An arginine projects from a helix at the binding site, bringing a positive charge close to a greasy patch of leucine and methionine. It belongs to the target, a bacterial solute-binding protein family 3/N-terminal domain-containing protein. Every structure and binding effect described here comes from computation, not from experiment.

Target: MKHTVFAVLLILSSFSCLAKSYYFVGSHFPAILEQDQQGTVVGLGADIAHEICRRLGHELVIDIMPLKRALKMVEQGHADAIIGPYKSPMRQQYMQFSDLPFYEDPIVFYTKKNNDVTWVGNFASLRKDIIGTIRGWNYGPEFKRNETSLSLSEVGNVRASFLQLMYNRVDLILTHPRAAKPVIDSLDIADKVIMLSPPVTINQGYYGFSKQRELDEFIDAFNAEFQKMLINGDIVELNSKYGLNFVAH

Starting minibinder: MSKEKEDAVFDLILKLAENNDDDEEDNEEPEPPTLADQVVDYAFLFLREGFYEEIQKLFEEYKKNLGEAEEALEDAKRWLKERKKRKKK

The predicted pose of the binder on its target:
Amino acid sequence: MKHTVFAVLLILSSFSCLAKSYYFVGSHFPAILEQDQQGTVVGLGADIAHEICRRLGHELVIDIMPLKRALKMVEQGHADAIIGPYKSPMRQQYMQFSDLPFYEDPIVFYTKKNNDVTWVGNFASLRKDIIGTIRGWNYGPEFKRNETSLSLSEVGNVRASFLQLMYNRVDLILTHPRAAKPVIDSLDIADKVIMLSPPVTINQGYYGFSKQRELDEFIDAFNAEFQKMLINGDIVELNSKYGLNFVAH
Amino acid sequence: MSKEKEDAVFDLILKLAENNDDDEEDNEEPEPPTLADQVVDYAFLFLREGFYEEIQKLFEEYKKNLGEAEEALEDAKRWLKERKKRKKK
Repeated sequence: MKHTVFAVLLILSSFSCLAKSYYFVGSHFPAILEQDQQGTVVGLGADIAHEICRRLGHELVIDIMPLKRALKMVEQGHADAIIGPYKSPMRQQYMQFSDLPFYEDPIVFYTKKNNDVTWVGNFASLRKDIIGTIRGWNYGPEFKRNETSLSLSEVGNVRASFLQLMYNRVDLILTHPRAAKPVIDSLDIADKVIMLSPPVTINQGYYGFSKQRELDEFIDAFNAEFQKMLINGDIVELNSKYGLNFVAH
Repeated sequence: MSKEKEDAVFDLILKLAENNDDDEEDNEEPEPPTLADQVVDYAFLFLREGFYEEIQKLFEEYKKNLGEAEEALEDAKRWLKERKKRKKK
């Protein structure tokens, strides 16, 4: 009895030194991070993280929560990483981003079908139009350089932006397709709006690792495994599973 | 209904739509639709069809409490679905 318990404790101690359990968080992102009907966390961001941790011999738990809460969890060191944040100087103060992005959100104009709007990448064509923007959103440097010559109407979220468009309070709005699709579907306006090309900018989503936890070796290994998955075509395969086609570089 | 009253109803819908966001986060993905989001969406669908009394019913129940708002939302979904069926025939 005593010798058996001692041997079991030694084995468990050795196991604990080799395997670790990590806790990732994120918000609901169509195709990136979702729950299926059984409540299982799925999506491109979940699949990549699970596969990397599997290859490294680590356990991984992923929880979905509101984005503001997920960011706070990483800032406070209560989670090891957040799945999918855009890189920004503010966020870099409390998280270390993965070396490469794993998805993109092109920022595009939407307008109503039959609106007389011309967009071919030149903001001069929009001087007479009213553009709906979303408070706190980053539309990239080209938009920022032009915004003083534009007529802007700011609202708090994507839903409000589409409501303004549909009620003719603005001529076009700025968002990305992944955020737009749920709103377009719930407002039943898919046959009334169009997405314009080209994008104004392209935002890239990363893994964001907490600076409040001792993760340097894990982050280095995570980045190395992601690079192997990229080179070997594993990332392409996972993108295809979710109907996506993003490959870094 | 006059244009001024229609605009006032739209402004209420827009104000309700904006209540659930913060302004410190950029380019954030939307959360799954909340009860408030669904109330906003159906209020706008009613506005688009000119069903102003249905908007008022929906908002009155939402103001009272969340439980009554959920029932009112389900009633609004059924009512609008039945109107669409009748218009197609």

The 89-residue binder meets the target through its first two helices and the acidic loop between them. Each variant is built on, and compared with, the best design so far, called the parent.

## Variant 1: position 18

What does E18D, which shortens an acidic side chain in the binder's first helix, do?

Result: Predicted binding is essentially unchanged, and the parent stays. Like Glu18, Asp18 rests against target Val155, and it adds a hydrogen bond to the backbone of target Gly156. Elsewhere, binder Phe44 reaches target Ile189, while binder Asp7 loses its backbone hydrogen bond to target Tyr167. These small shifts may offset one another.

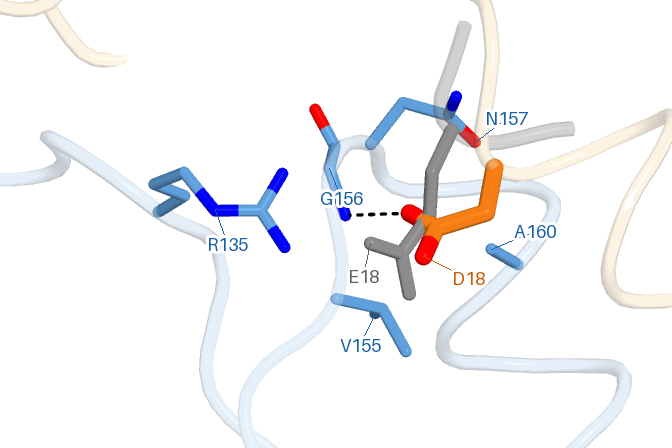
E18D near target Val155 and Gly156, with the old side chain in gray, the new one in orange and target residues in blue. Each close-up shows one of several predicted models, with close polar atoms joined by dashes; the discussion ignores those that don't recur across predictions.

## Variant 2: position 14

How does L14I, an exchange of isomers in the first helix, fare?

Result: The edit is predicted to be severely damaging and is discarded. Binder Leu14 lies against target Ala160 and Gln164, whereas the variant cannot be placed reliably on the target. Isoleucine branches closer to the backbone and favors helices less, so shape probably matters here as well as hydrophobicity.

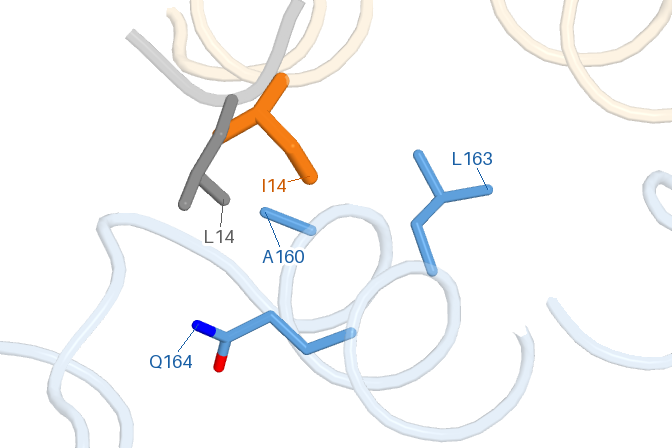
L14I beside target Ala160, Leu163 and Gln164.

## Variant 3: position 25

What follows when E25Y puts an aromatic ring in the binder's loop?

Result: Tyrosine is predicted to be tolerated, with no gain to carry forward. Glu25 only grazes target Leu67 and Gly136, and Tyr25 merely brushes target Trp137. Nearby, binder Asn27 trades a hydrogen bond to target Asn138 for one to Tyr86. In this parent, position 25 seems too loosely engaged for the ring to matter.

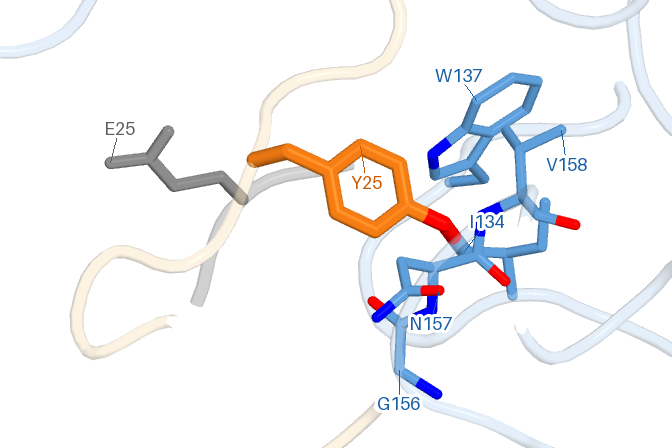
E25Y near target Trp137, Asn157 and Val158, with the old binder laid onto the new pose.

## Variant 4: position 10

What is the effect of F10W, which enlarges a ring in the first helix?

Result: Predicted binding is reduced, so phenylalanine stays. Binder Phe10 nestles among target Leu163, Tyr167 and Arg169. With tryptophan, the complex has no dependable modelled arrangement. The likely explanation is that the double ring is too bulky for this space.

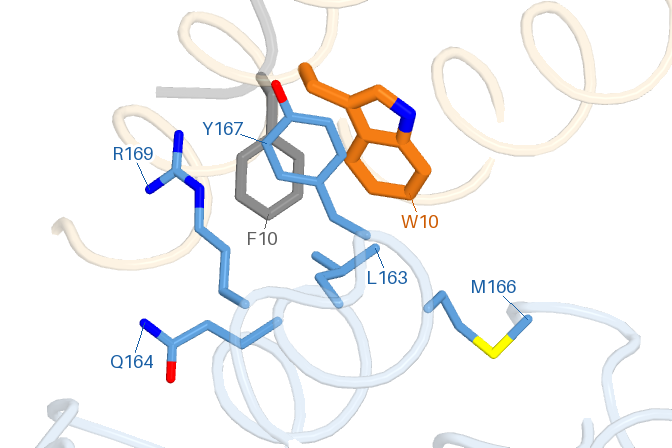
F10W among target Leu163, Tyr167 and Arg169.

## Variant 5: positions 27 and 48

How does the binder respond to N27Y+R48N, in its loop and second helix?

Result: Together the edits are predicted to be damaging, and neither is kept. Binder Asn27 sits against target Tyr86 and Trp137 and hydrogen-bonds to the Asn138 backbone, while binder Arg48 lies near the like charge of target Lys192. The variant's position on the target is uncertain. Tyrosine might crowd the neighboring rings, but its effect cannot be separated from that of R48N.

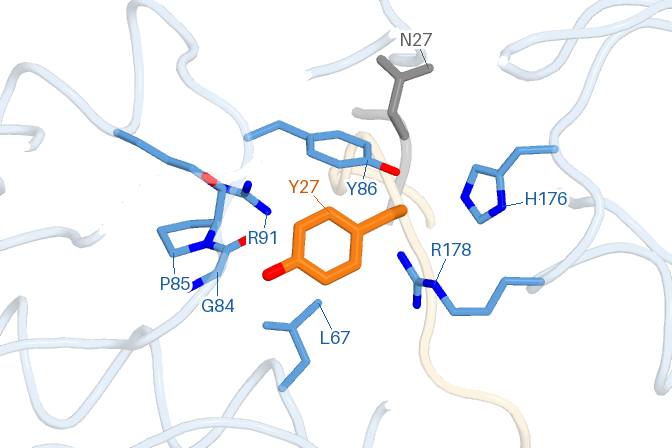
N27Y near target Tyr86, Arg91 and His176.

## Variant 6: position 44

What happens when F44V replaces a ring in the second helix with a small branched group?

Result: Predicted binding is sharply reduced, and the parent stands. Binder Phe44 covers the hydrophobic patch of target Leu163, Met166 and Leu187. The valine variant yields no trustworthy complex, presumably because so short a side chain cannot span that patch.

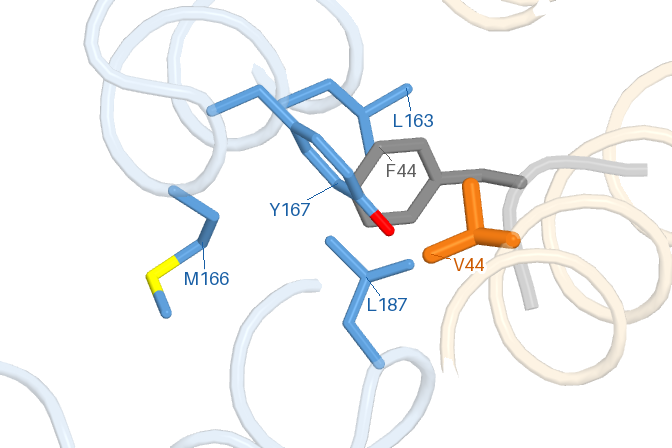
F44V facing target Leu163, Met166 and Leu187.

## Variant 7: position 26

What comes of removing a loop charge with D26N?

Result: The edit is predicted to be tolerated, but it is not adopted. Binder Asp26 only skims target Arg91, Gly136 and Trp137, and Asn26 makes no lasting contact. With no salt bridge to lose, this charge appears dispensable.

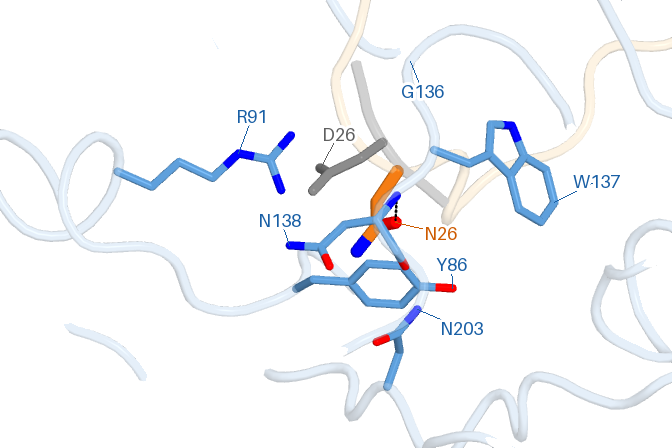
D26N near target Arg91, Gly136 and Trp137.

## Variant 8: position 41

How does D41L, from acidic to hydrophobic in the second helix, turn out?

Result: Leucine is predicted to be damaging, so aspartate remains. Binder Asp41 forms a salt bridge with target Arg159, hydrogen-bonds to Ser186 and touches Leu187. No reliable placement emerges for the variant. Leucine can make neither polar interaction, which probably outweighs anything it offers the target's Leu187.

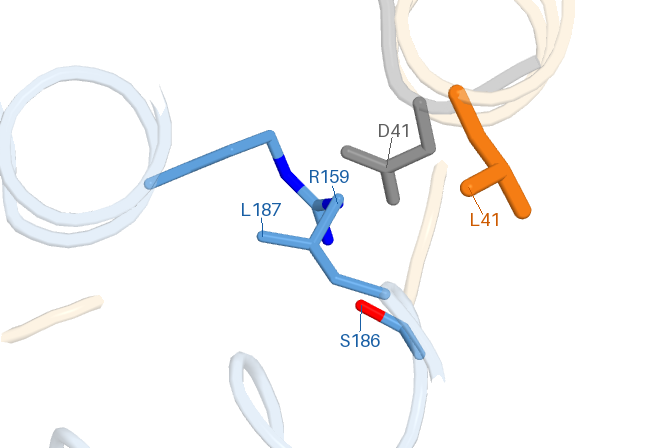
D41L beside target Arg159, Ser186 and Leu187.

## Variant 9: positions 37 and 84

What does D37N+K84R, in the second and third helices, do?

Result: Predicted binding is improved, and this variant becomes the parent. Binder Asn37 still leans on target Arg159 but gives up the salt bridge that Asp37 made. Binder Arg84, like the lysine before it, hardly reaches target Asp188. The contacts do not explain the gain, and neither edit can be credited alone.

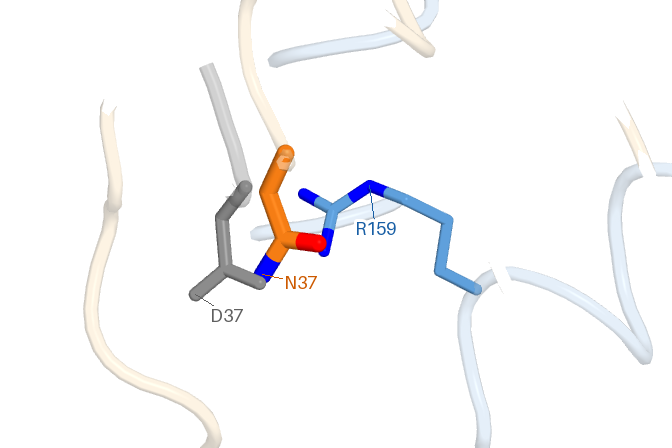
D37N next to target Arg159.

## Variant 10: position 27

How does the loop take N27P?

Result: Proline is predicted to be advantageous and joins the parent. Binder Pro27 keeps asparagine's contact with target Tyr86 and Trp137 and its backbone hydrogen bond to His176, though the one to Tyr86 drops out. Binder Glu25 now engages target Trp137, Asn157 and Val158. Proline's compact ring may suit the aromatic surface while stiffening the loop in a useful shape.

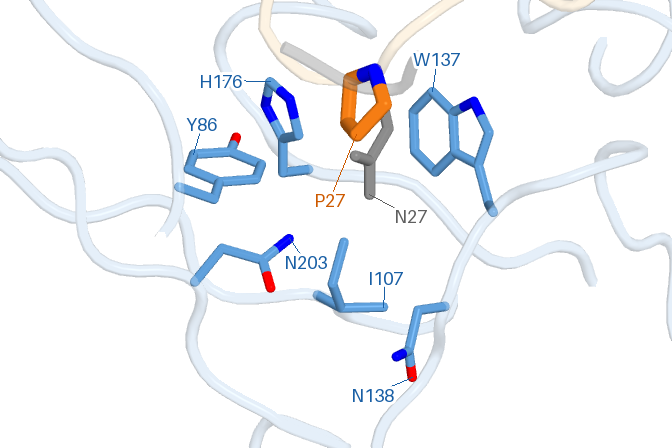
N27P beside target Tyr86, Trp137 and His176.

## Variant 11: position 18

What changes when E18M puts an uncharged, flexible side chain in the first helix?

Result: Predicted binding is about the same, so Glu18 stays. Binder Met18 keeps the contact with target Val155 but loses glutamate's contact with Ala160 and its hydrogen bond to the Gly156 backbone. Bonds to target Tyr167 also rearrange. Since aspartate and methionine both serve, this position seems undemanding.

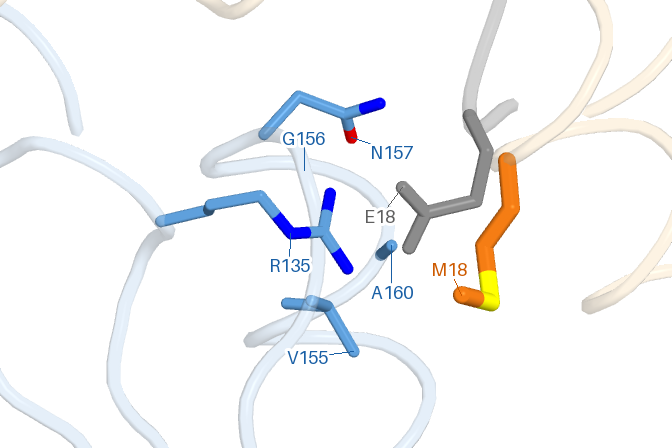
E18M near target Val155, Gly156 and Ala160.

## Variant 12: position 48

What is the effect of R48K, one positive side chain for another in the second helix?

Result: Lysine is predicted to be tolerated, and the parent is retained. In this parent, binder Arg48 forms a salt bridge with target Asp188 and hydrogen-bonds to the backbone of Leu187 and Asp188. Lys48 loses these and sits near the positive target Lys192. Those bonds apparently contribute little, perhaps because they lie at the interface's edge.

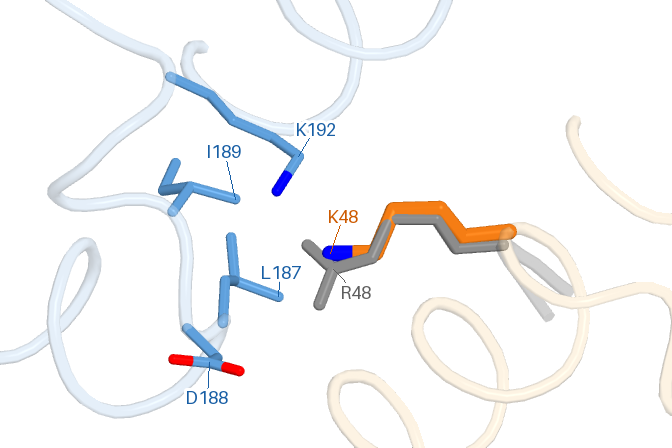
R48K near target Leu187, Asp188 and Lys192.

## Variant 13: position 13

What happens when I13N makes a first-helix residue polar?

Result: Predicted binding is greatly reduced, and the edit is dropped. Binder Ile13 makes only glancing contact with target Leu163, yet the variant has no dependable place on the target. That contact hardly explains the loss. Isoleucine may instead support the binder's own helices, a role for which polar, helix-disfavoring asparagine is poorly suited.

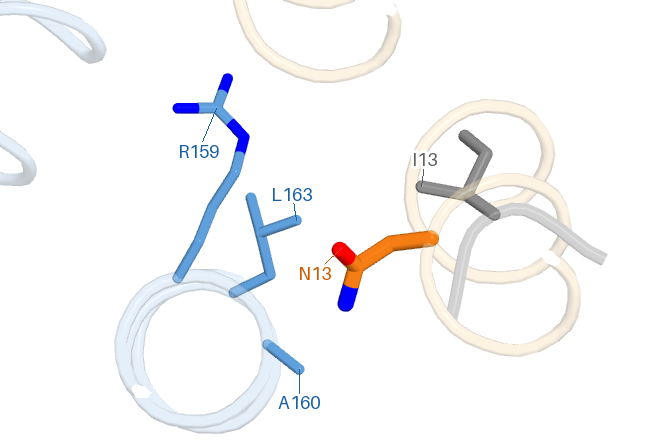
I13N near target Arg159, Ala160 and Leu163.

## Variant 14: positions 25 and 27

How does E25M+P27Y, a pair of loop edits, fare?

Result: The pair is predicted to be highly damaging and is set aside. Binder Met25 has no steady contact, whereas Glu25 touches target Asn157 and hydrogen-bonds to Trp137 and Val158. Binder Tyr27 keeps target Tyr86 but loses proline's contacts with Trp137 and His176. Binder Glu29 also leaves target Leu67, and a new salt bridge from binder Asp26 to target Arg91 does not compensate. The loop seems to lose its seating, though either edit could be responsible.

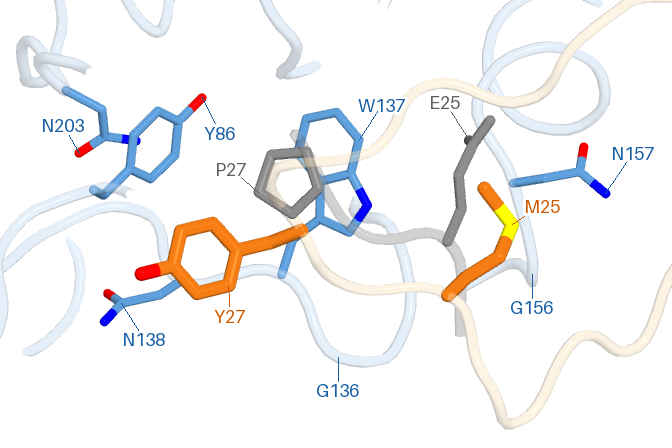
E25M+P27Y near target Tyr86, Trp137 and Asn157.

## Variant 15: position 24

What does shortening a loop acid with E24D do?

Result: Predicted binding is improved, and the edit is kept. Binder Glu24 simply rests against target Arg135. Asp24 holds that contact, forms a salt bridge with the arginine and also touches target Gly156. The shorter side chain probably positions its charge better.

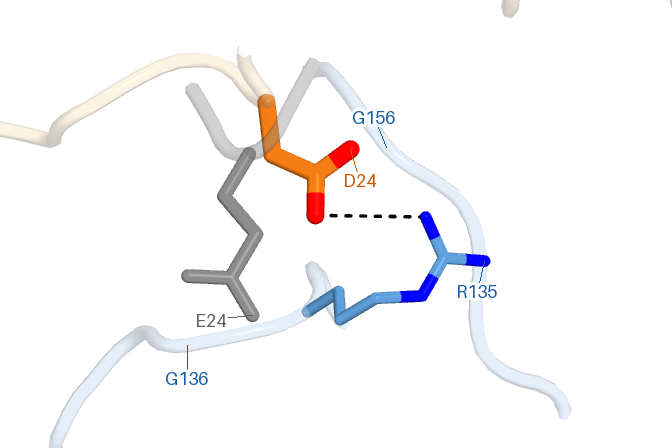
E24D beside target Arg135 and Gly156.

## The final design

The best design carries E24D+N27P+D37N+K84R. Its predicted binding is greatly improved over the start, and its interface is modelled with confidence.

Final sequence: MSKEKEDAVFDLILKLAENNDDDDEDPEEPEPPTLANQVVDYAFLFLREGFYEEIQKLFEEYKKNLGEAEEALEDAKRWLKERRKRKKK

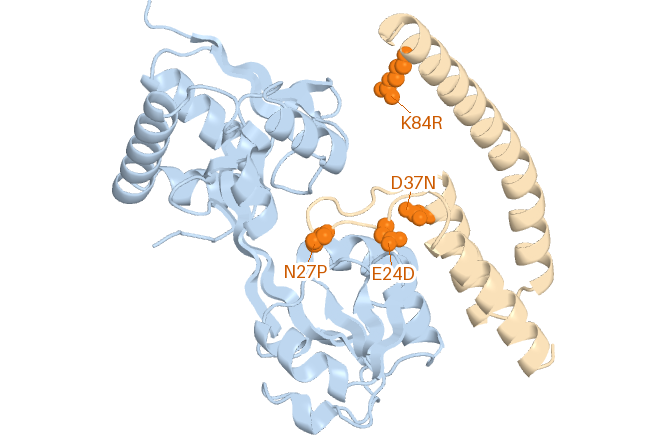
The final complex, with the target in pale blue, the binder in pale orange and side chains that differ from the start as orange spheres.

## What this target wants

The predictions favor a closely fitted hydrophobic center on the binder's helices: Phe10 against target Leu163 and Tyr167, Leu14 against Ala160 and Gln164, and Phe44 over Leu163, Met166 and Leu187. They also favor hydrophobic Ile13 and an acid at binder position 41, facing target Arg159 and Ser186. Binder positions 18 and 48 accept some variety, and position 37 need not be charged.

In the binder's loop, the predictions favor a short acid at 24 for target Arg135 and proline at 27 against target Tyr86 and Trp137. They argue against enlarging Phe10, shrinking Phe44, moving the branch of Leu14, making position 13 polar or making position 41 greasy. Tyrosine at 27 is also suspect, although it appears only alongside other edits.